# Designing an antibody against a helical patch of HPr

A leucine on a helix of the phosphocarrier protein HPr stood at the center of this binding site, surrounded by side chains from both chains of an antibody Fv. All structures and binding outcomes described here were computed, and none was measured.

Target sequence: MSEAKFVVSHPAGLHARPASVFVKTCNTFPCDIKVKNVTTNSATVNAKSVLAVLTLGVDSGHEILVTANGDREGEVLTAIKDLIDTNFGESA

Starting design: VH: EVQLVESGGGLVQPGGSLRLSCAASGFLSSHSVINWVRQAPGKGLEWVSWIYLGADIIYYADSVKGRFTISRDNAKNSLSLQMNSLRDEDTAVYYCARIDTRILFGGMDVWGQGTTVTVSS VL: DIQMTQSPSSVSASVGDRVTITCRASQGIDFSLAWYQQKPGKAPKFLIYAASTLASGVPSRFSGSGSGTDFTLTISSLQPEDFATYYCLQLYGDPLTFGGGTKVEIK

Binder residues carry the prefix HC (heavy chain) or LC (light chain), and unprefixed residues belong to the target. Numbering is sequential along each chain, without an antibody numbering scheme.

At the start, that leucine, L51, lay against HC V33, HC I99, LC L91 and LC L96. CDR-H2 covered A16, V50 and L54, while LC D30 formed a salt bridge with K34.

## The rim around V50, N46 and K34

In step 1, under HC Y59F and LC Y92E, the interface was predicted to become weaker. Without its hydroxyl, HC F59 in CDR-H2 no longer rested steadily on V50. In CDR-L3, LC E92 still touched and hydrogen-bonded to N46, and added a backbone hydrogen bond to S49. Losing either tyrosine could have been responsible, and the starting design remained the running best.

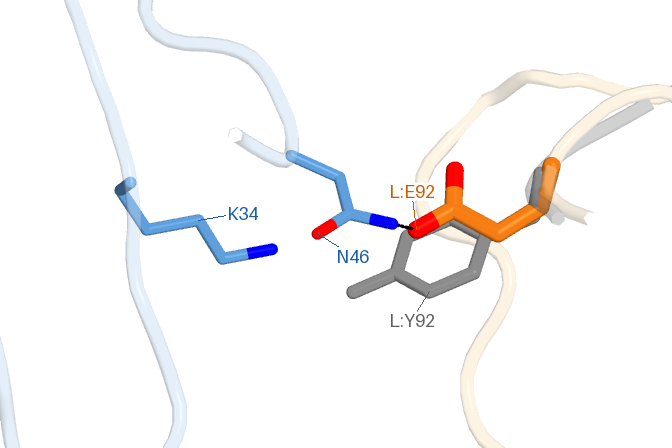
LC Y92E is shown with target K34 and N46, the old side chain in gray, the new one in orange and target residues in blue. Here and below, any dashes link polar atoms that lie close in one sampled model; the discussion ignores those that don't recur across predictions.

Step 2 paired HC I103K with LC D30N, and predicted affinity stayed about level. HC position 103, in CDR-H3, only grazed T55 with either side chain. In CDR-L1, the neutral LC N30 exchanged the K34 salt bridge for a hydrogen bond to the T44 backbone, perhaps a roughly even trade. Neither mutation was kept.

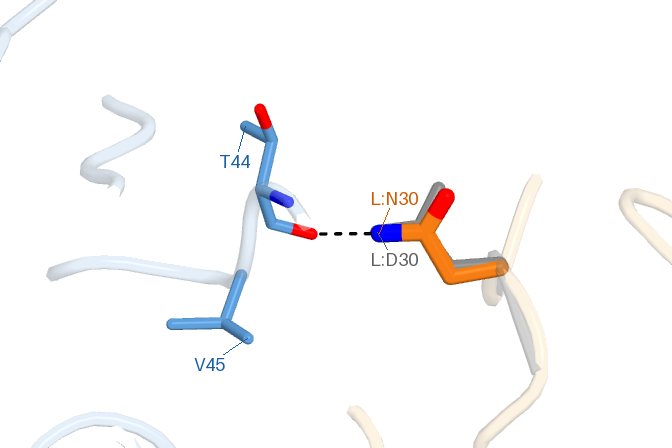
LC D30N is shown with target T44 and V45, the old binder laid onto the new pose.

## The helix at L54 and T55, and the light-chain edge

The step 3 variant, HC Y59W with HC T101Y, was expected to bind far less tightly than the running best. HC Y59 had lain against V50, and HC T101 of CDR-H3 against L54. The variant could not be placed reliably on the target, so its contacts were unknown. Crowding by the larger rings was one possibility, and both were dropped.

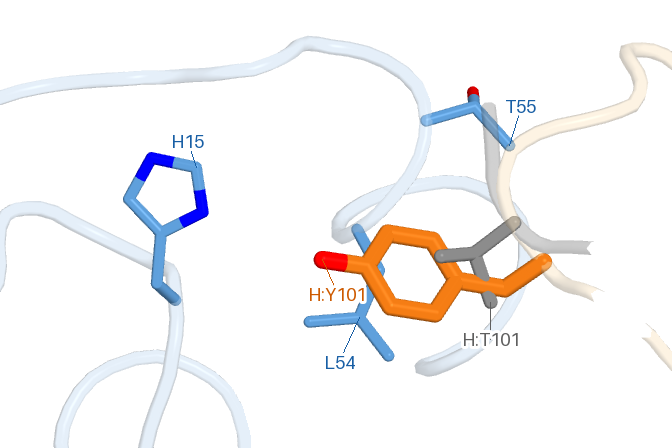
HC T101Y is shown with target H15, L54 and T55.

In step 4, the binder bearing HC I103L, LC D30E and LC T53K was predicted to engage the target more tightly than the running best. LC E30, one methylene longer than aspartate, kept the K34 salt bridge and also reached T44. Neither HC L103 nor LC K53, in CDR-L2, made a lasting contact. Elsewhere, HC Y52 gained a hydrogen bond to the A16 backbone and HC L104 settled against T55 and L56, while HC Y59 loosened from V50. Glutamate's reach was a plausible cause, though it was not isolated. All three mutations were carried forward.

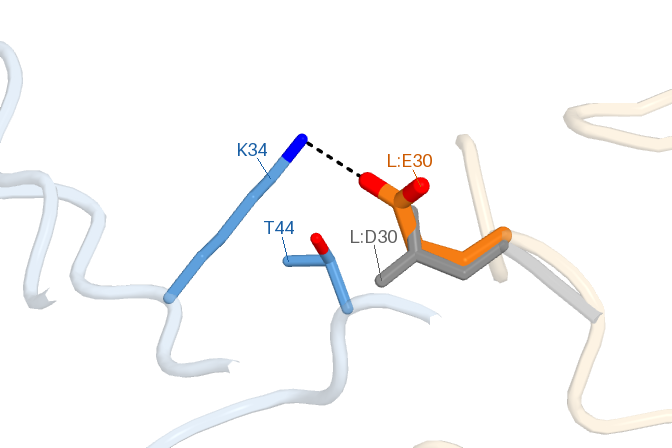
LC D30E is shown with target K34 and T44, the old binder laid onto the new pose.

Applied to the running best in step 5, LC D94T disfavored modelled binding. This CDR-L3 aspartate had only brushed S49, and threonine found no steady partner. Nearby, LC Y92 gained hydrogen bonds to K34 and S49, and LC L91 met L51 as HC V33 left it. These contacts did not readily explain the loss, and the aspartate stayed.

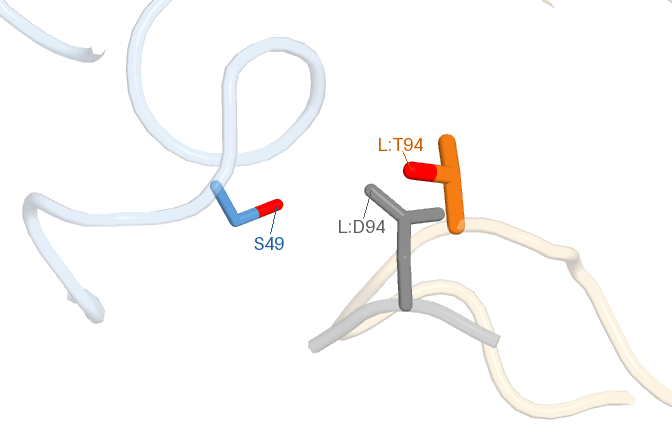
LC D94T is shown with target S49.

## The surroundings of L51 and N46

With HC V33I, LC Y92V and LC G93A in step 6, computed binding came out far weaker than for the running best. HC V33 of CDR-H1 had touched L51, LC Y92 had covered V45 and N46 with a backbone hydrogen bond to the latter, and LC G93 had skimmed N46 and S49. No dependable pose emerged for the variant, which was discarded. Added bulk beside L51 or loss of the tyrosine ring might have mattered.

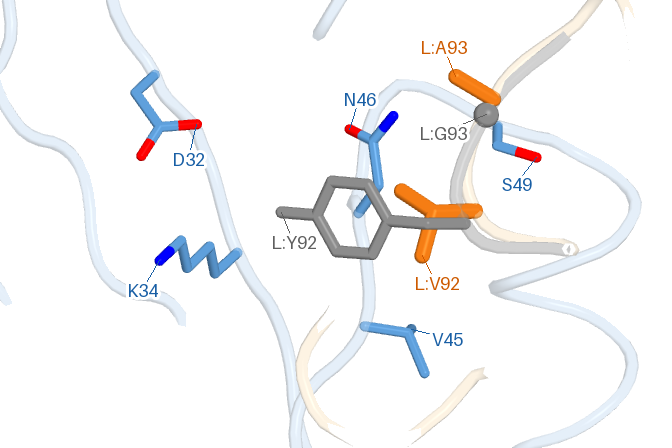
LC Y92V and LC G93A are shown with target D32, K34, V45, N46 and S49, the variant laid onto the earlier design's pose.

Under HC Y59F, HC T101L and LC G93A in step 7, the predicted interface became weaker. HC L101 reached T55 as well as L54, HC F59 lost a faint touch on V50, and LC A93 remained peripheral. HC I57 gained contact with A16, but HC Y52 lost its packing and hydrogen bond there, and HC I99 left L51. Those losses may have outweighed the new packing, and the mutations were set aside.

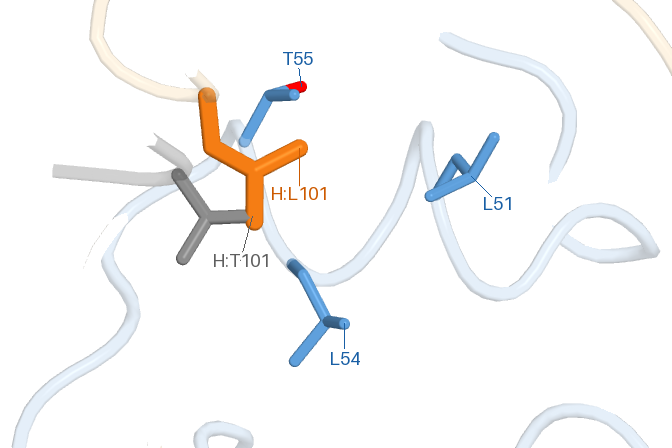
HC T101L is shown with target L51, L54 and T55.

## CDR-H3 and the stretch from K34 to V45

Step 8 introduced HC L104D, and predicted affinity was essentially flat. The CDR-H3 leucine had leaned on T55 and L56, whereas aspartate held no stable contact. That hydrophobic contact apparently contributed little, a reminder that touching the target need not mean holding it. The running best kept its leucine.

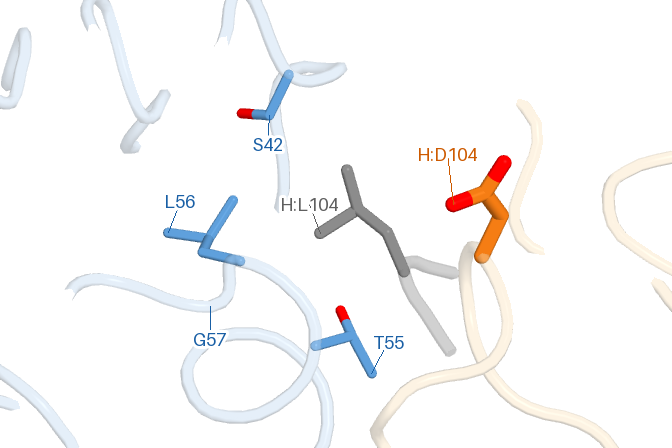
HC L104D is shown with target S42, T55, L56 and G57.

The step 9 variant, HC W50I with LC E30N, was expected to bind less tightly than the running best. In CDR-H2, isoleucine failed to reach V50 as the broad tryptophan ring had. LC N30 hydrogen-bonded to the T44 backbone but gave up the K34 salt bridge and the T44 packing. HC V33 also left L51, and HC Y52 left A16. Either mutation could have cost binding, and neither was retained.

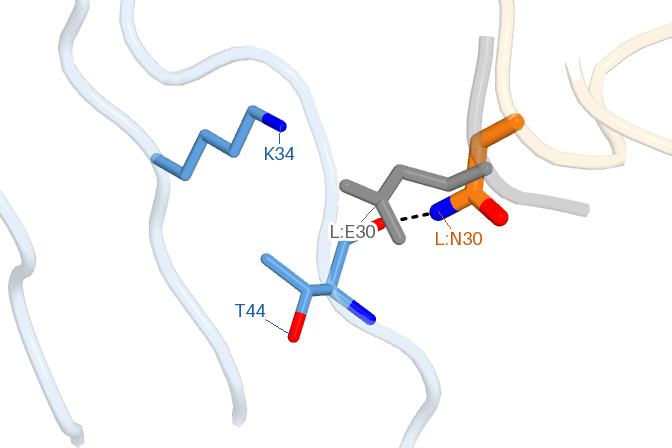
LC E30N is shown with target K34 and T44.

In step 10, the binder bearing HC F105N was predicted to engage the target far more tightly than the running best. The CDR-H3 phenylalanine had spread across S42, A43, V45 and L56. Asparagine kept contact with A43 and hydrogen-bonded to its backbone, while its own main chain bonded to that of T55. HC L104 shifted from T55 to T40, and LC E30 added packing against K34. Exposed backbone offers polar partners that a phenyl ring cannot satisfy, which probably explained the preference for a small amide. This variant became the running best.

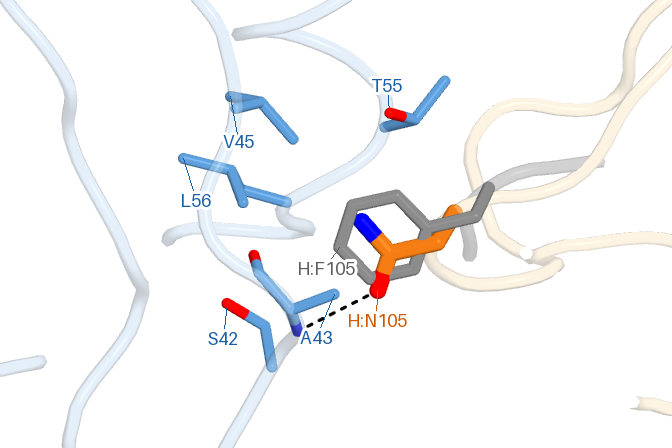
HC F105N is shown with target S42, A43, V45, T55 and L56.

Applied to the running best in step 11, HC L104P and LC E30D strongly disfavored predicted binding. HC P104 lost T40 and only grazed T55. LC D30 preserved the salt bridge but no longer lay against K34 or T44. Proline may have constrained the backbone next to HC N105, or the shorter acid may have fitted less well. Both were rejected.

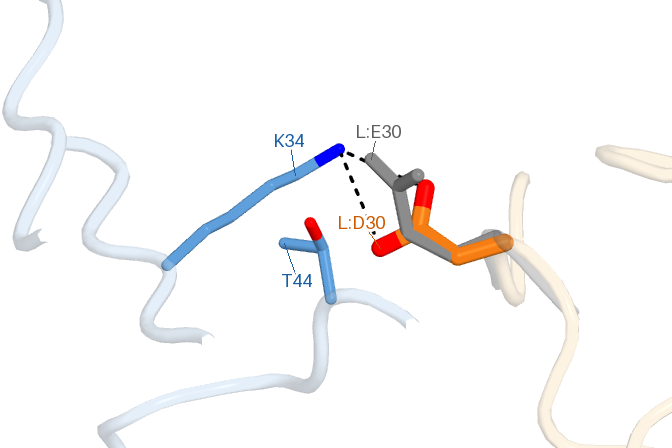
LC E30D is shown with target K34 and T44.

With LC F31S and LC G93T in step 12, computed binding came out stronger than for the running best. In CDR-L1, LC F31 had rested on A43, which serine scarcely reached. LC T93 skimmed N46 and S49 just as glycine had. The contacts did not account for the gain, and neither mutation could take sole credit. Both were carried forward.

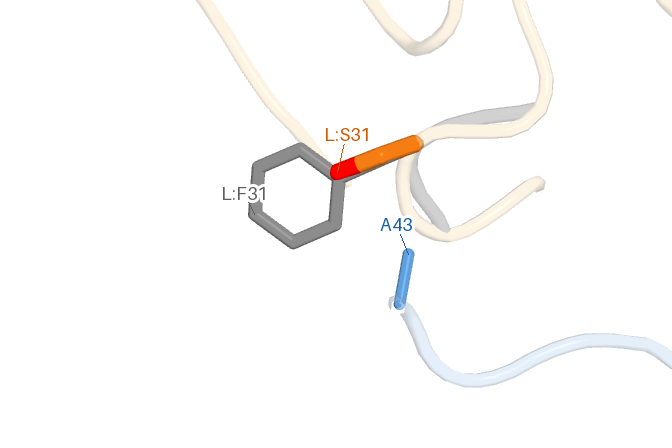
LC F31S is shown with target A43.

## The CDR1 loops and the pocket for L51

Under HC I99F and LC E30Q in step 13, the interface was predicted to become far weaker. In CDR-H3, HC F99 kept L51 and added T55, while the uncharged LC Q30 lost the salt bridge and nearly all contact with K34 and T44. HC W50 lost L51, HC T101 lost T55, and HC N105 lost its hydrogen bond to A43. Both crowding by the ring and the missing charge were plausible causes, and the pair was dropped.

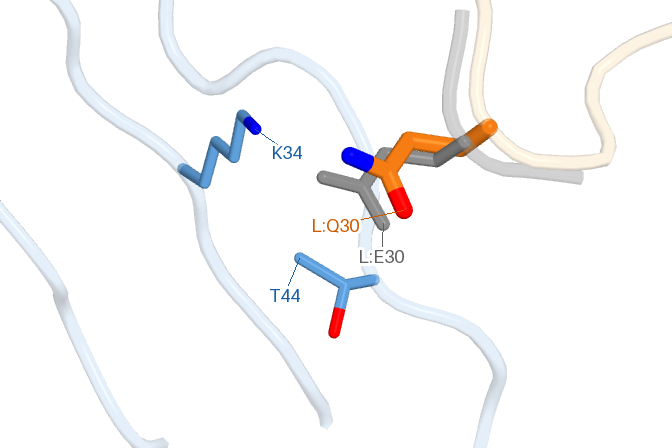
LC E30Q is shown with target K34 and T44.

Step 14 made the mutation HC S32A, and predicted affinity hardly moved. Neither side chain at this CDR-H1 position contacted the target steadily, so the hydroxyl appeared dispensable. The running best was unchanged.

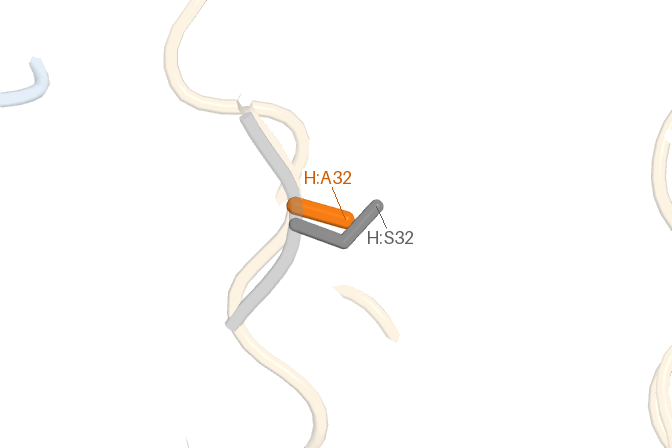
HC S32A is shown with no target residue close enough to be drawn.

The LC E30W variant of step 15 was expected to bind far less tightly than the running best. Tryptophan still lay against K34 and T44, and LC Y92 even gained packing and a hydrogen bond with K34, but the salt bridge was gone. This single mutation suggested that a bulky neutral ring could not replace a carboxylate facing the lysine. Glutamate stayed.

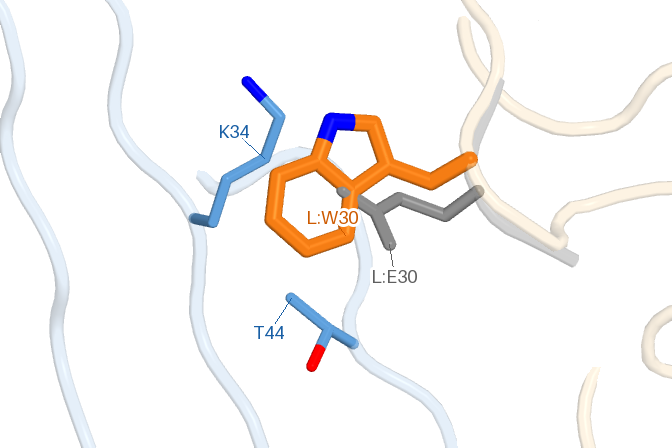
LC E30W is shown with target K34 and T44.

In step 16, the binder bearing HC I99W and LC T93H was predicted to engage the target far less tightly than the running best. HC W99 extended from L51 to T55, and LC H93 brushed only N46. New contacts appeared, including a salt bridge from HC R102 to target D59, but HC T101 lost T55 and HC N105 lost its hold on A43. The resemblance to step 13 suggested that an aromatic at HC position 99 displaced its CDR-H3 neighbors, although neither step isolated it. The variant was not kept.

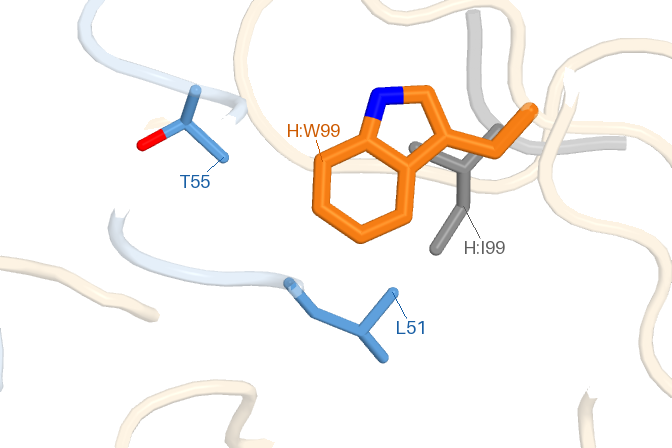
HC I99W is shown with target L51 and T55.

## The whole interface

The overall best was the design from step 12, predicted to bind far more tightly than the start, with a confidently modelled interface. It carried HC I103L, HC F105N, LC D30E, LC F31S, LC T53K and LC G93T.

Final design: VH: EVQLVESGGGLVQPGGSLRLSCAASGFLSSHSVINWVRQAPGKGLEWVSWIYLGADIIYYADSVKGRFTISRDNAKNSLSLQMNSLRDEDTAVYYCARIDTRLLNGGMDVWGQGTTVTVSS VL: DIQMTQSPSSVSASVGDRVTITCRASQGIESSLAWYQQKPGKAPKFLIYAASKLASGVPSRFSGSGSGTDFTLTISSLQPEDFATYYCLQLYTDPLTFGGGTKVEIK

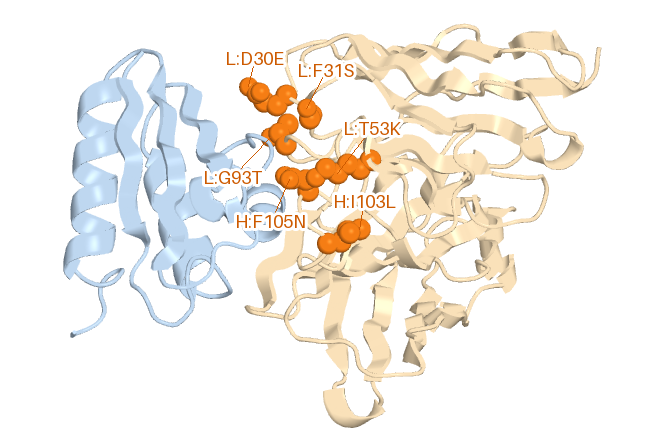
The final complex is shown with the target in pale blue, the binder in pale orange and the side chains that differ from the start as orange spheres.

The predictions favored a hydrophobic center with precisely placed polar groups around it. HC V33, HC W50, HC I99 and LC L96 enclosed L51, while HC W50 and HC I57 covered V50. HC Y52 spanned A16 and L54, the compact HC T101 met L54 and T55, and LC Y92 held N46. The clearest preferences were for a small amide at HC position 105, bonding to the target backbone, and glutamate at LC position 30, combining a charge for K34 with enough length to reach T44.

The predictions disfavored phenylalanine at HC position 105, tryptophan at LC position 30 and threonine in place of LC D94. On the weaker evidence of combined mutations, they also argued against aromatics at HC positions 99 and 101, proline at HC position 104, and replacing HC W50, HC Y59 or LC Y92.